# Side-chain replacements in a nanobody against a GYD domain-containing protein

The target was a GYD domain-containing protein from Pseudomonadota, possibly one domain of a longer chain. The modelled site lay mainly on two helical stretches, one mixing charged and hydrophobic residues and the other largely charged.

Target sequence: MSYVTVSNWNLESWDDSMLGIAQDKFVPMIQALGATTVSMVRTGDLSMMVVTHYPDGETAKIAAEKISEIRSEAAAEFSMSLVSVQAGEVLASG

Starting nanobody (VHH) sequence: EVQLVESGGGLVQTGDSLRLSCAASGSISSAFLMAWFRQAPGKQRELVARVFKSGSTDYADFAKVRFTISRDTAKQTVYLQMSSLRPEDTAVYYCAVFEGLDVYWGQGTQVTVSS

Structure prediction before any mutation:
């Protein structure tokens, strides 16, 4: 059963280089850890959400420590603050 | 510092096979993972296959039957054997090496599959 994590972030400012670094470094690393999709979603002027799909909860669990390291590096590099993380099994999809 | 060079791409017909190679010019002994990605025109780059330092491998669903990733530890080289190629496999194929919190990319090799 697929599994999703959602992290929410506040930013001090929007950095023009952030998308390039995410596309070339963070997204590929998350994909390499087993994510099927990774979406970075702008949710406000200084906020964003990262939605990550995994094929199952086991894959997400195995990836969790490296994902935590990725979040810490991103927070420092882009002056972002992690607001929340939610995660769970996908009960229905289309 | 690691430099990656992909080779083996080209123009082939539906049903053909190709073997892609990715040669590293420096040490990759601390890399936890090496992988192949691909990017078709107008699409996002997607994972094709990965091989862990342990030798374990994993594949995207579209690749599981038709593609095989392997590595030659003596040559610091990763291979992607592609068989039963289809027009939808047309893309630039990129090699990537993952070390700590860093990723190193090759320049890519074009694979074009005609009908």
């Amino acid at each position: 059963m697929s599994y999703v994590t959602v992290s929410n972030w506040n930013l001090e400012s929007w950095d023009d280089s952030m998308l390039g670094i995410a596309q070339d470094k963070f997204v590929p690393m998350i994909q390499a850890l087993g994510a099927t999709t990774v979406s970075m979603v702008r949710t406000g002027d200084l906020s964003m959400m990262v939605v990550t799909h995994y094929p199952d909860g086991e894959t997400a669990k195995i990836a969790a420590e490296k994902i935590s390291e990725i979040r810490s590096e991103a927070a420092a590099e882009f002056s972002m603050s992690l607001v929340s993380v939610q995660a769970g099994e996908v009960l229905a999809s289309g | 510092e690691v430099q990656l060079v992909e080779s083996g791409g080209g123009l082939v017909q539906t049903g053909d096979s190709l073997r892609l190679s990715c040669a590293a010019s420096g040490s990759i002994s601390s890399a936890f993972l090496m992988a192949w990605f691909r990017q078709a025109p107008g699409k996002q780059r997607e994972l094709v296959a990965r091989v862990f330092k342990s030798g374990s491998t994993d594949y995207a669903d579209f690749a599981k039957v038709r593609f095989t990733i392997s590595r030659d530890t003596a040559k610091q080289t990763v291979y992607l054997q592609m068989s039963s190629l289809r027009p939808e496999d047309t893309a630039v194929y990129y090699c990537a090496v993952f070390e700590g919190l860093d990723v190193y990319w090759g320049q890519g090799t074009q694979v074009t599959v005609s009908s």

Numbering is sequential along each chain and follows no antibody scheme. All structures and binding changes were computed, and none was measured in the laboratory.

Initially, the binder's three CDR loops and several framework residues met the target between Asp24 and Leu33 and between Lys66 and Glu73. Each candidate carried one replacement and was compared with the current lead, which at first was the starting design.

## p.Asp102Glu

The CDR3 replacement p.Asp102Glu was predicted to be neutral and was not kept. Glutamate preserved aspartate's salt bridge with target Lys25, although it also placed its negative charge near target Glu73.

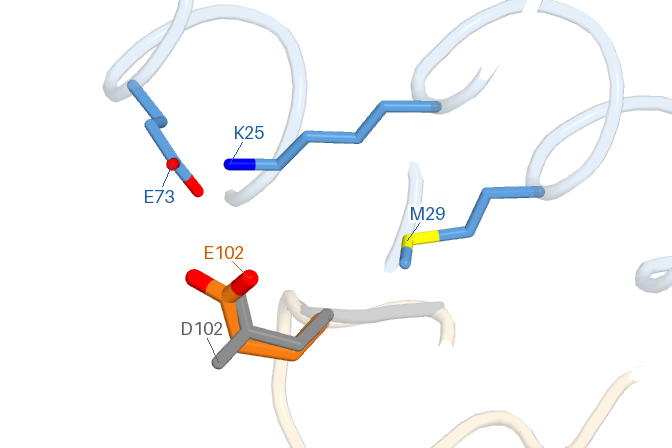
Binder p.Asp102Glu with target Lys25, Met29 and Glu73, showing the old side chain in gray, the new one in orange and target residues in blue. Only one of the repeated predictions is pictured each time, with dashes for its possible hydrogen bonds; the description keeps to bonds found in a majority of the models.

## p.Phe98Trp

With p.Phe98Trp in CDR3, the candidate was expected to be a weaker binder. Phe98 had rested against a hydrophobic patch formed by target Pro28, Met29 and Ala32. The larger ring may have fitted poorly, but the variant could not be placed reliably enough to tell.

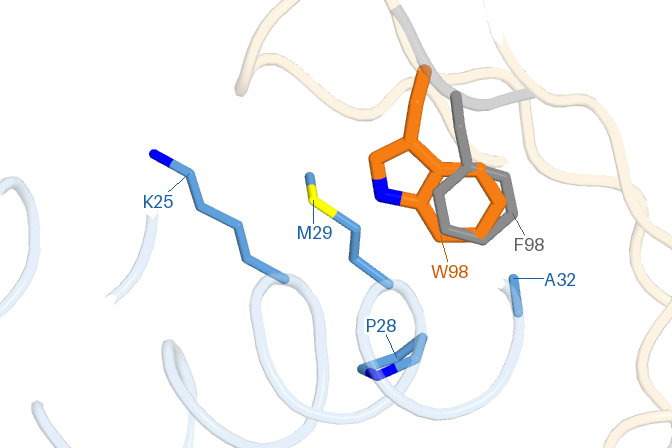
Binder p.Phe98Trp with target Lys25, Pro28, Met29 and Ala32.

## p.Leu33Arg

In CDR1, p.Leu33Arg was predicted to be strongly deleterious. Binder Leu33 had touched target Ala32, and the variant gave no dependable binding arrangement. A long, charged side chain was plausibly ill suited to this small nonpolar contact.

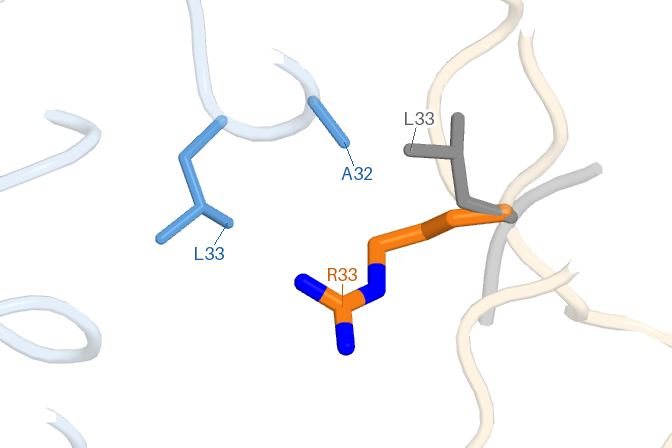
Binder p.Leu33Arg beside target Ala32 and Leu33.

## p.Phe98Leu

The p.Phe98Leu candidate was expected to be a weaker binder. Its position on the target was uncertain. Leucine is hydrophobic but lacks a broad, flat ring, and may have covered target Pro28, Met29 and Ala32 less well than phenylalanine.

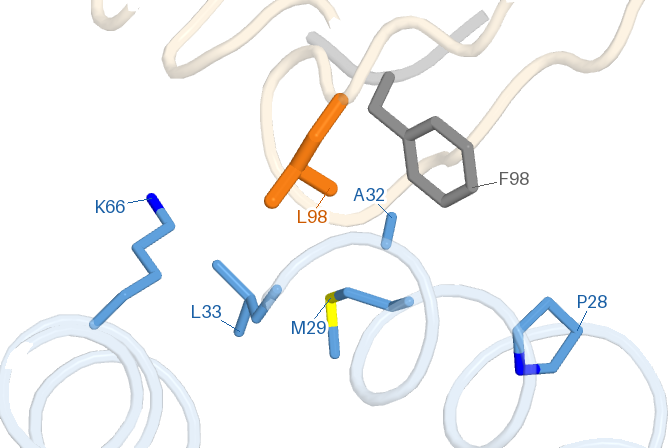
Binder p.Phe98Leu with target Pro28, Met29, Ala32, Leu33 and Lys66.

## p.Leu33Tyr

A strongly deleterious effect was predicted for p.Leu33Tyr. No reliable contacts could be assigned to the tyrosine. Like arginine, it is larger than leucine, which suggested limited room beside target Ala32.

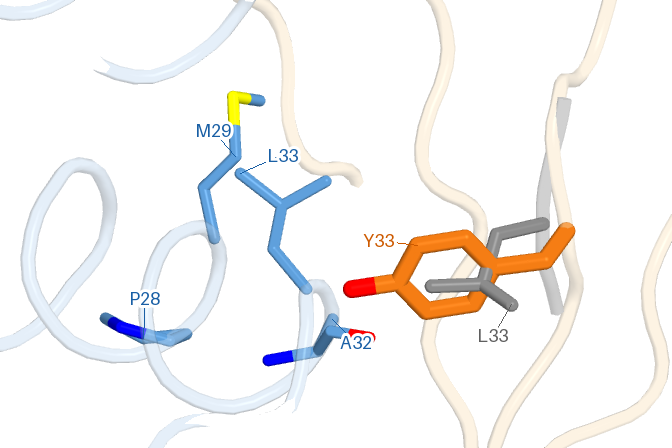
Binder p.Leu33Tyr laid onto the earlier design's pose, with target Pro28, Met29, Ala32 and Leu33.

## p.Arg50Leu

The CDR2 replacement p.Arg50Leu was expected to give a much weaker binder. Arg50 had hydrogen-bonded to the backbone of target Ala32 and lain against that residue and target Leu33. Leucine's shorter side chain cannot donate a hydrogen bond, a possible cause, though the variant's placement was unresolved.

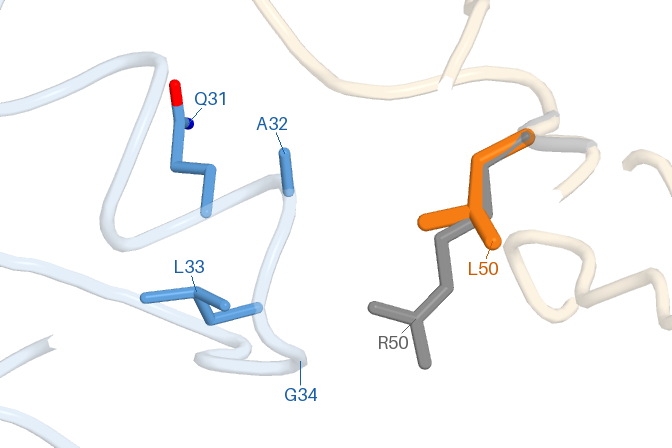
Binder p.Arg50Leu superimposed on the earlier design's pose, with target Gln31, Ala32, Leu33 and Gly34.

## p.Phe98Tyr

Adding a ring hydroxyl through p.Phe98Tyr was predicted to be strongly deleterious. The model yielded no trustworthy complex. Burying a polar group against target Pro28, Met29 and Ala32, where phenylalanine had sat, could have been costly.

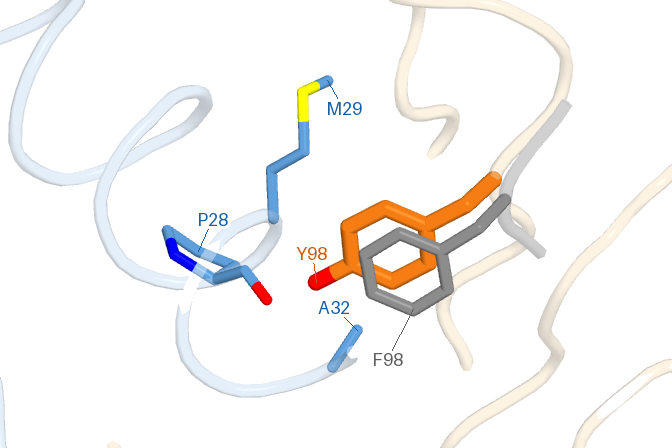
Binder p.Phe98Tyr with target Pro28, Met29 and Ala32.

## p.Leu101Tyr

In CDR3, p.Leu101Tyr was predicted to be neutral, so the starting design remained the current lead. Leu101 had lain along target Glu69, Ile70 and Glu73. Tyrosine kept the glutamate contacts, lost Ile70 and made a backbone hydrogen bond to target Lys25, changes that may have offset each other.

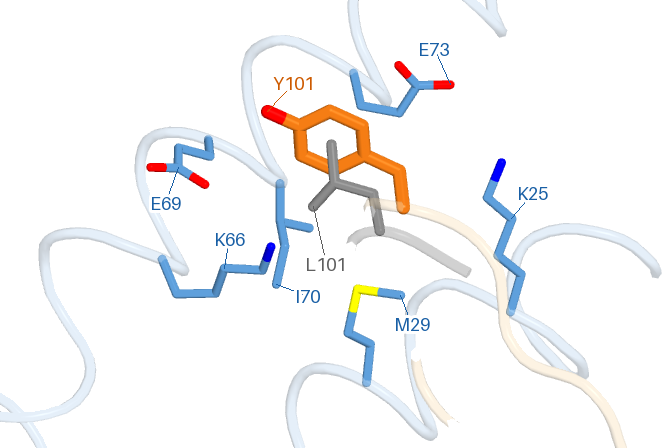
Binder p.Leu101Tyr among target residues including Lys25, Glu69, Ile70 and Glu73.

## p.Leu33Ala

The p.Leu33Ala candidate was expected to be a stronger binder and became the current lead. Alanine only grazed target Ala32, where leucine had packed, but nearby contacts shifted. Binder Arg50 moved its hydrogen bond from the backbone of target Ala32 to that of Gln31 and gained contact with target Gly34. Binder Phe52 reached target Leu33, while binder Phe37 lost contact with target Gln31. Together with the arginine and tyrosine results, this suggested that a small side chain let neighboring residues settle more favorably.

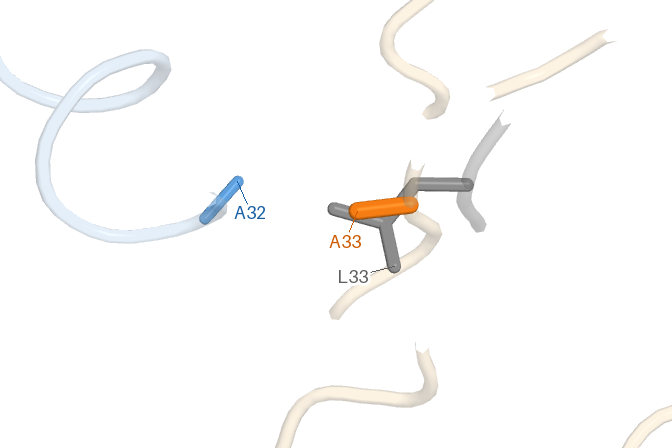
Binder p.Leu33Ala beside target Ala32.

## p.Phe52Glu

In CDR2, p.Phe52Glu was predicted to be beneficial and was carried forward with p.Leu33Ala. Phe52 had touched target Leu33, whereas glutamate made no persistent contact with the target. The contacts did not explain the gain.

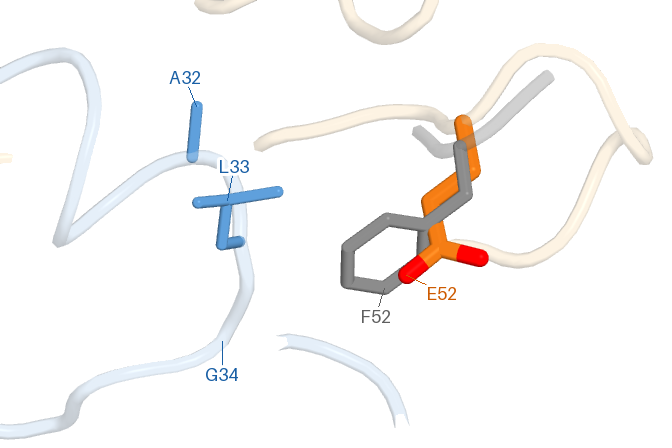
Binder p.Phe52Glu with target Ala32, Leu33 and Gly34.

## p.Leu101Glu

The replacement p.Leu101Glu was predicted to be deleterious. Of leucine's packing against target Glu69, Ile70 and Glu73, only that with Glu73 remained. The new negative charge lay near both target glutamates, making repulsion a likely contributor.

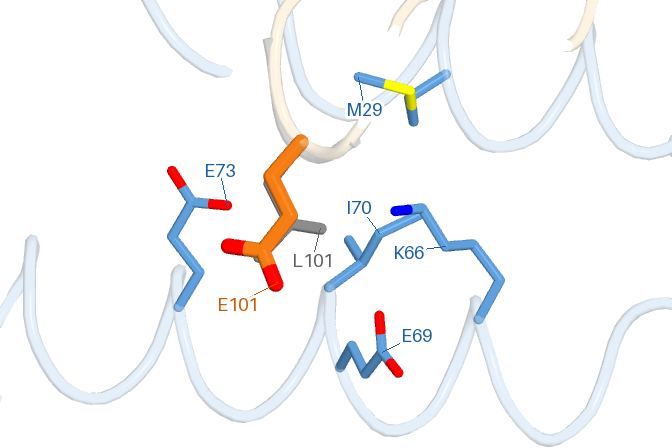
Binder p.Leu101Glu near target residues including Glu69, Ile70 and Glu73.

## p.Phe98Tyr on the p.Leu33Ala/p.Phe52Glu background

On the current lead, p.Phe98Tyr was again expected to give a much weaker binder. Phenylalanine had still occupied the patch of target Pro28, Met29 and Ala32, and the tyrosine variant again lacked a well-defined placement. The retained replacements had apparently not made the hydroxyl acceptable.

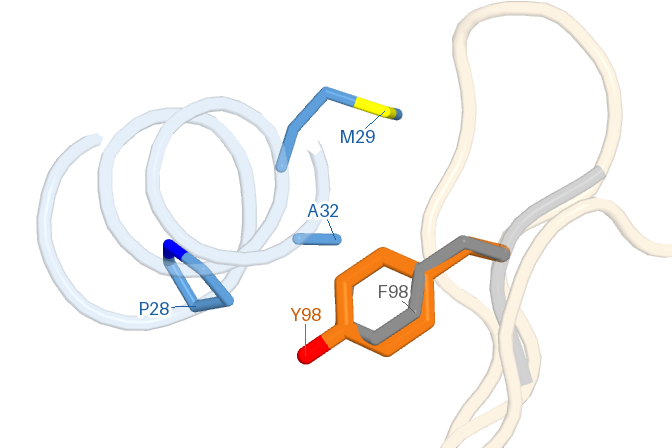
Binder p.Phe98Tyr on this background, with target Pro28, Met29 and Ala32.

## p.Leu101Val

Shortening the side chain with p.Leu101Val was predicted to be neutral, and leucine was retained. Valine touched target Glu69 and Glu73 but no longer Ile70. Binder Asp102 regained its salt bridge with target Lys25, which was absent in the current lead and may have compensated.

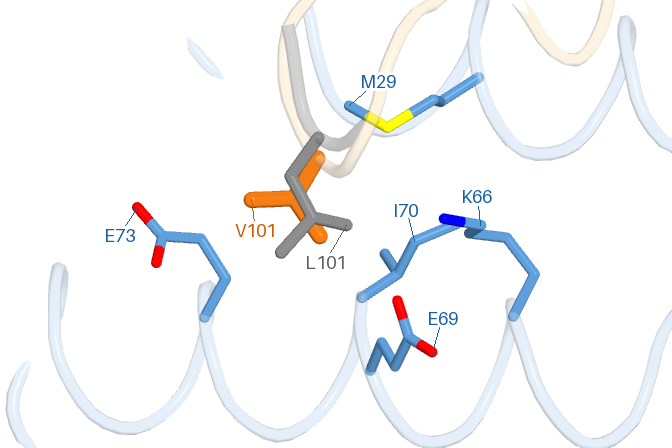
Binder p.Leu101Val with target Met29, Lys66, Glu69, Ile70 and Glu73.

## p.Gly100Lys

The CDR3 candidate p.Gly100Lys was expected to bind about as well as the current lead and was not adopted. Both glycine and lysine hydrogen-bonded to target Lys66 through the backbone, which probably explained why the side chain mattered little.

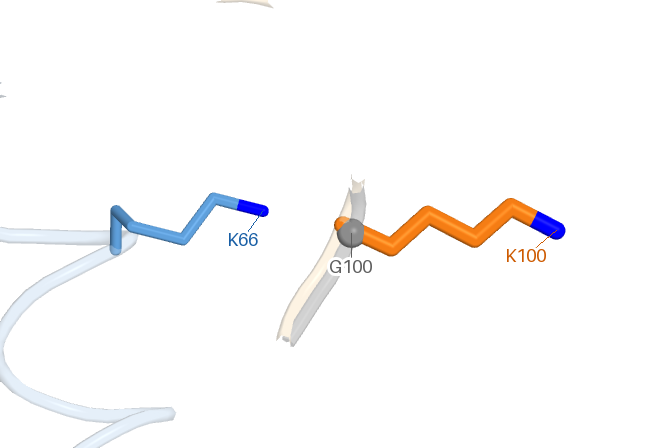
Binder p.Gly100Lys beside target Lys66.

## p.Asp58Gly

The CDR2 replacement p.Asp58Gly was predicted to be beneficial and joined the current lead. Neither residue made lasting contact with the target, so the contacts offered no explanation. An indirect effect of charge removal or backbone flexibility was possible.

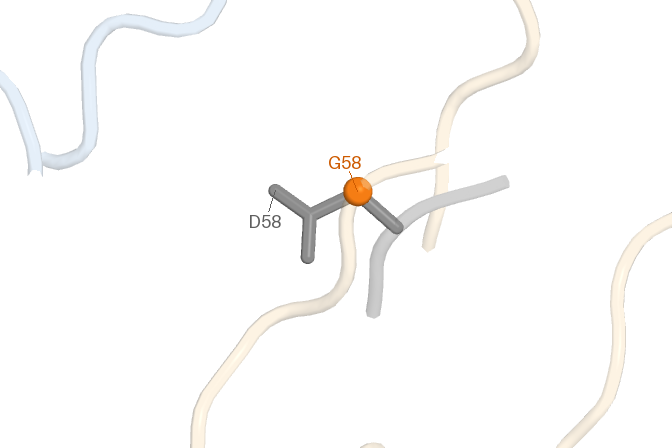
Binder p.Asp58Gly, with no target residue close enough to be drawn.

## p.Gly100Ser

A neutral effect was predicted for p.Gly100Ser, and glycine stayed. Serine preserved the backbone hydrogen bond to target Lys66, as lysine had, consistent with a position that tolerated varied side chains.

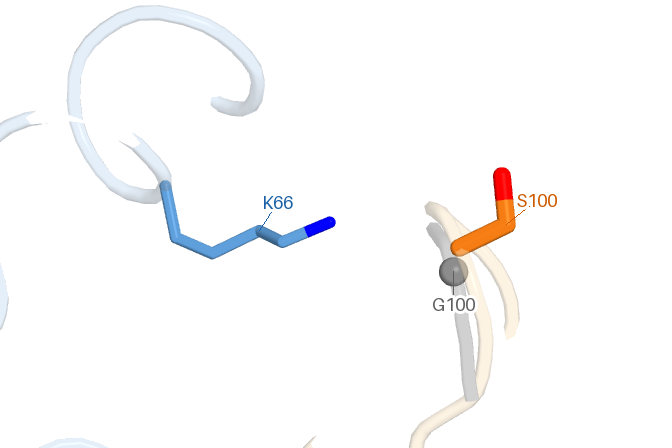
Binder p.Gly100Ser beside target Lys66.

## p.Phe98Val

With p.Phe98Val, the candidate was expected to be a much weaker binder. Valine kept contact with target Met29 but lost Pro28 and Ala32, and binder Phe32 also lost Met29. Binder Phe37 gained contact with target Gln31, binder Arg50 reached target Leu33, and binder Asp102 formed a salt bridge with target Lys25. These gains apparently could not offset poorer coverage of the hydrophobic patch.

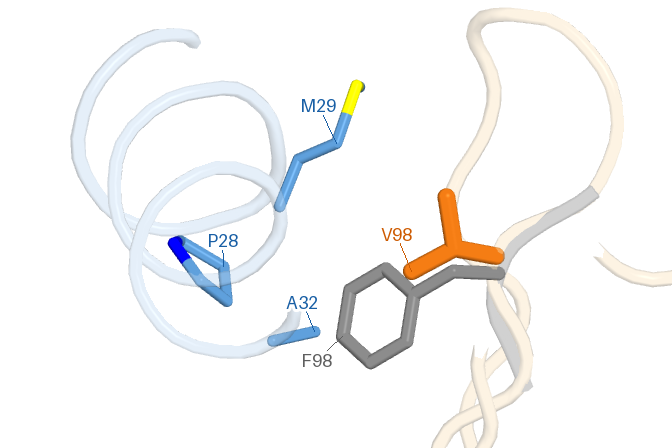
Binder p.Phe98Val with target Pro28, Met29 and Ala32.

## p.Met34Leu

In CDR1, p.Met34Leu was predicted to be neutral and was not kept. It exchanged one hydrophobic residue for another, and neither engaged the target consistently.

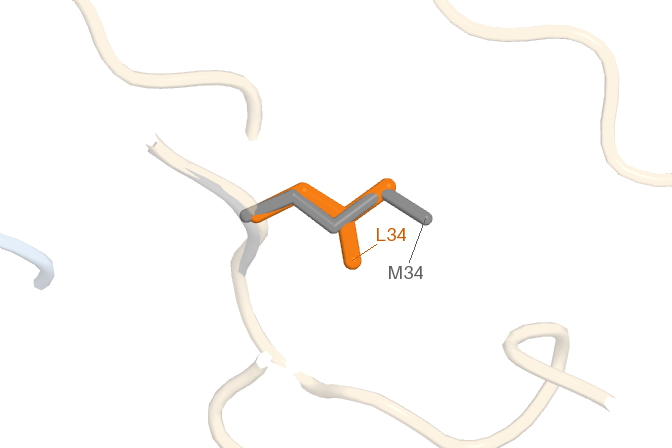
Binder p.Met34Leu, with no target residue near enough to be shown.

## p.Phe98Trp on the p.Leu33Ala/p.Phe52Glu/p.Asp58Gly background

On this background, p.Phe98Trp was predicted to be strongly deleterious. Tryptophan touched target Pro28, Met29 and Ala32, as phenylalanine had. However, binder Gly100 lost its backbone hydrogen bond to target Lys66, and binder Leu101 lost contact with target Glu69. The bulkier ring may have displaced the adjoining part of CDR3.

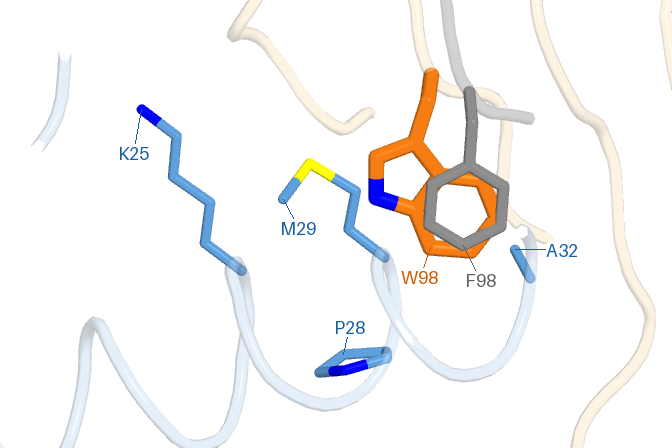
Binder p.Phe98Trp on this background, with target Lys25, Pro28, Met29 and Ala32.

## p.Leu33Ala/p.Phe52Glu/p.Asp58Gly

The best design overall carried p.Leu33Ala/p.Phe52Glu/p.Asp58Gly. It was expected to be a much stronger binder than the starting nanobody, and its interface was modelled with confidence.

Final sequence: EVQLVESGGGLVQTGDSLRLSCAASGSISSAFAMAWFRQAPGKQRELVARVEKSGSTGYADFAKVRFTISRDTAKQTVYLQMSSLRPEDTAVYYCAVFEGLDVYWGQGTQVTVSS

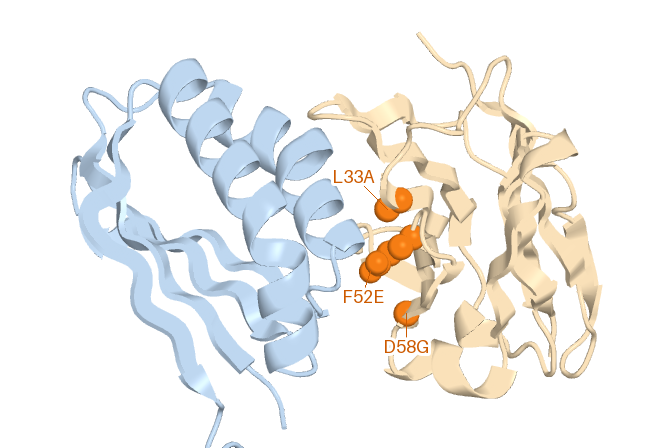
The whole final complex, with the target in pale blue, the binder in pale orange and the side chains that differ from the start as orange spheres.

None of the retained replacements supplied a steady target contact itself. In CDR3, Phe98 covered the hydrophobic patch, Gly100 and Leu101 made backbone hydrogen bonds to target Lys66 and Lys25 respectively, and Val103 rested on target Lys25. Binder Phe32 touched target Met29, Leu33 and Lys66, while binder Arg50 lay against target Ala32 and Gly34.

The binder's framework also carried part of the interface. Arg45 formed a salt bridge with target Asp24 and a hydrogen bond to the backbone of target Gln23. Trp105 hydrogen-bonded to the backbone of target Asp24 and, with Phe37, contacted target Pro28, while Leu47 met target Gln31. These framework positions were not varied.

Against this target, the predictions favored phenylalanine at binder position 98, facing target Pro28, Met29 and Ala32, over smaller, larger or hydroxylated alternatives. They favored a small side chain at binder position 33, arginine over leucine at 50 and, for unclear reasons, glutamate at 52 and glycine at 58. Position 100 accepted glycine, serine or lysine with its backbone bond intact, 101 accepted uncharged leucine, valine or tyrosine, and 102 accepted either acidic residue. The predictions argued against replacing binder Phe98, adding bulk at binder position 33 or placing a negative charge at 101 beside target Glu69 and Glu73.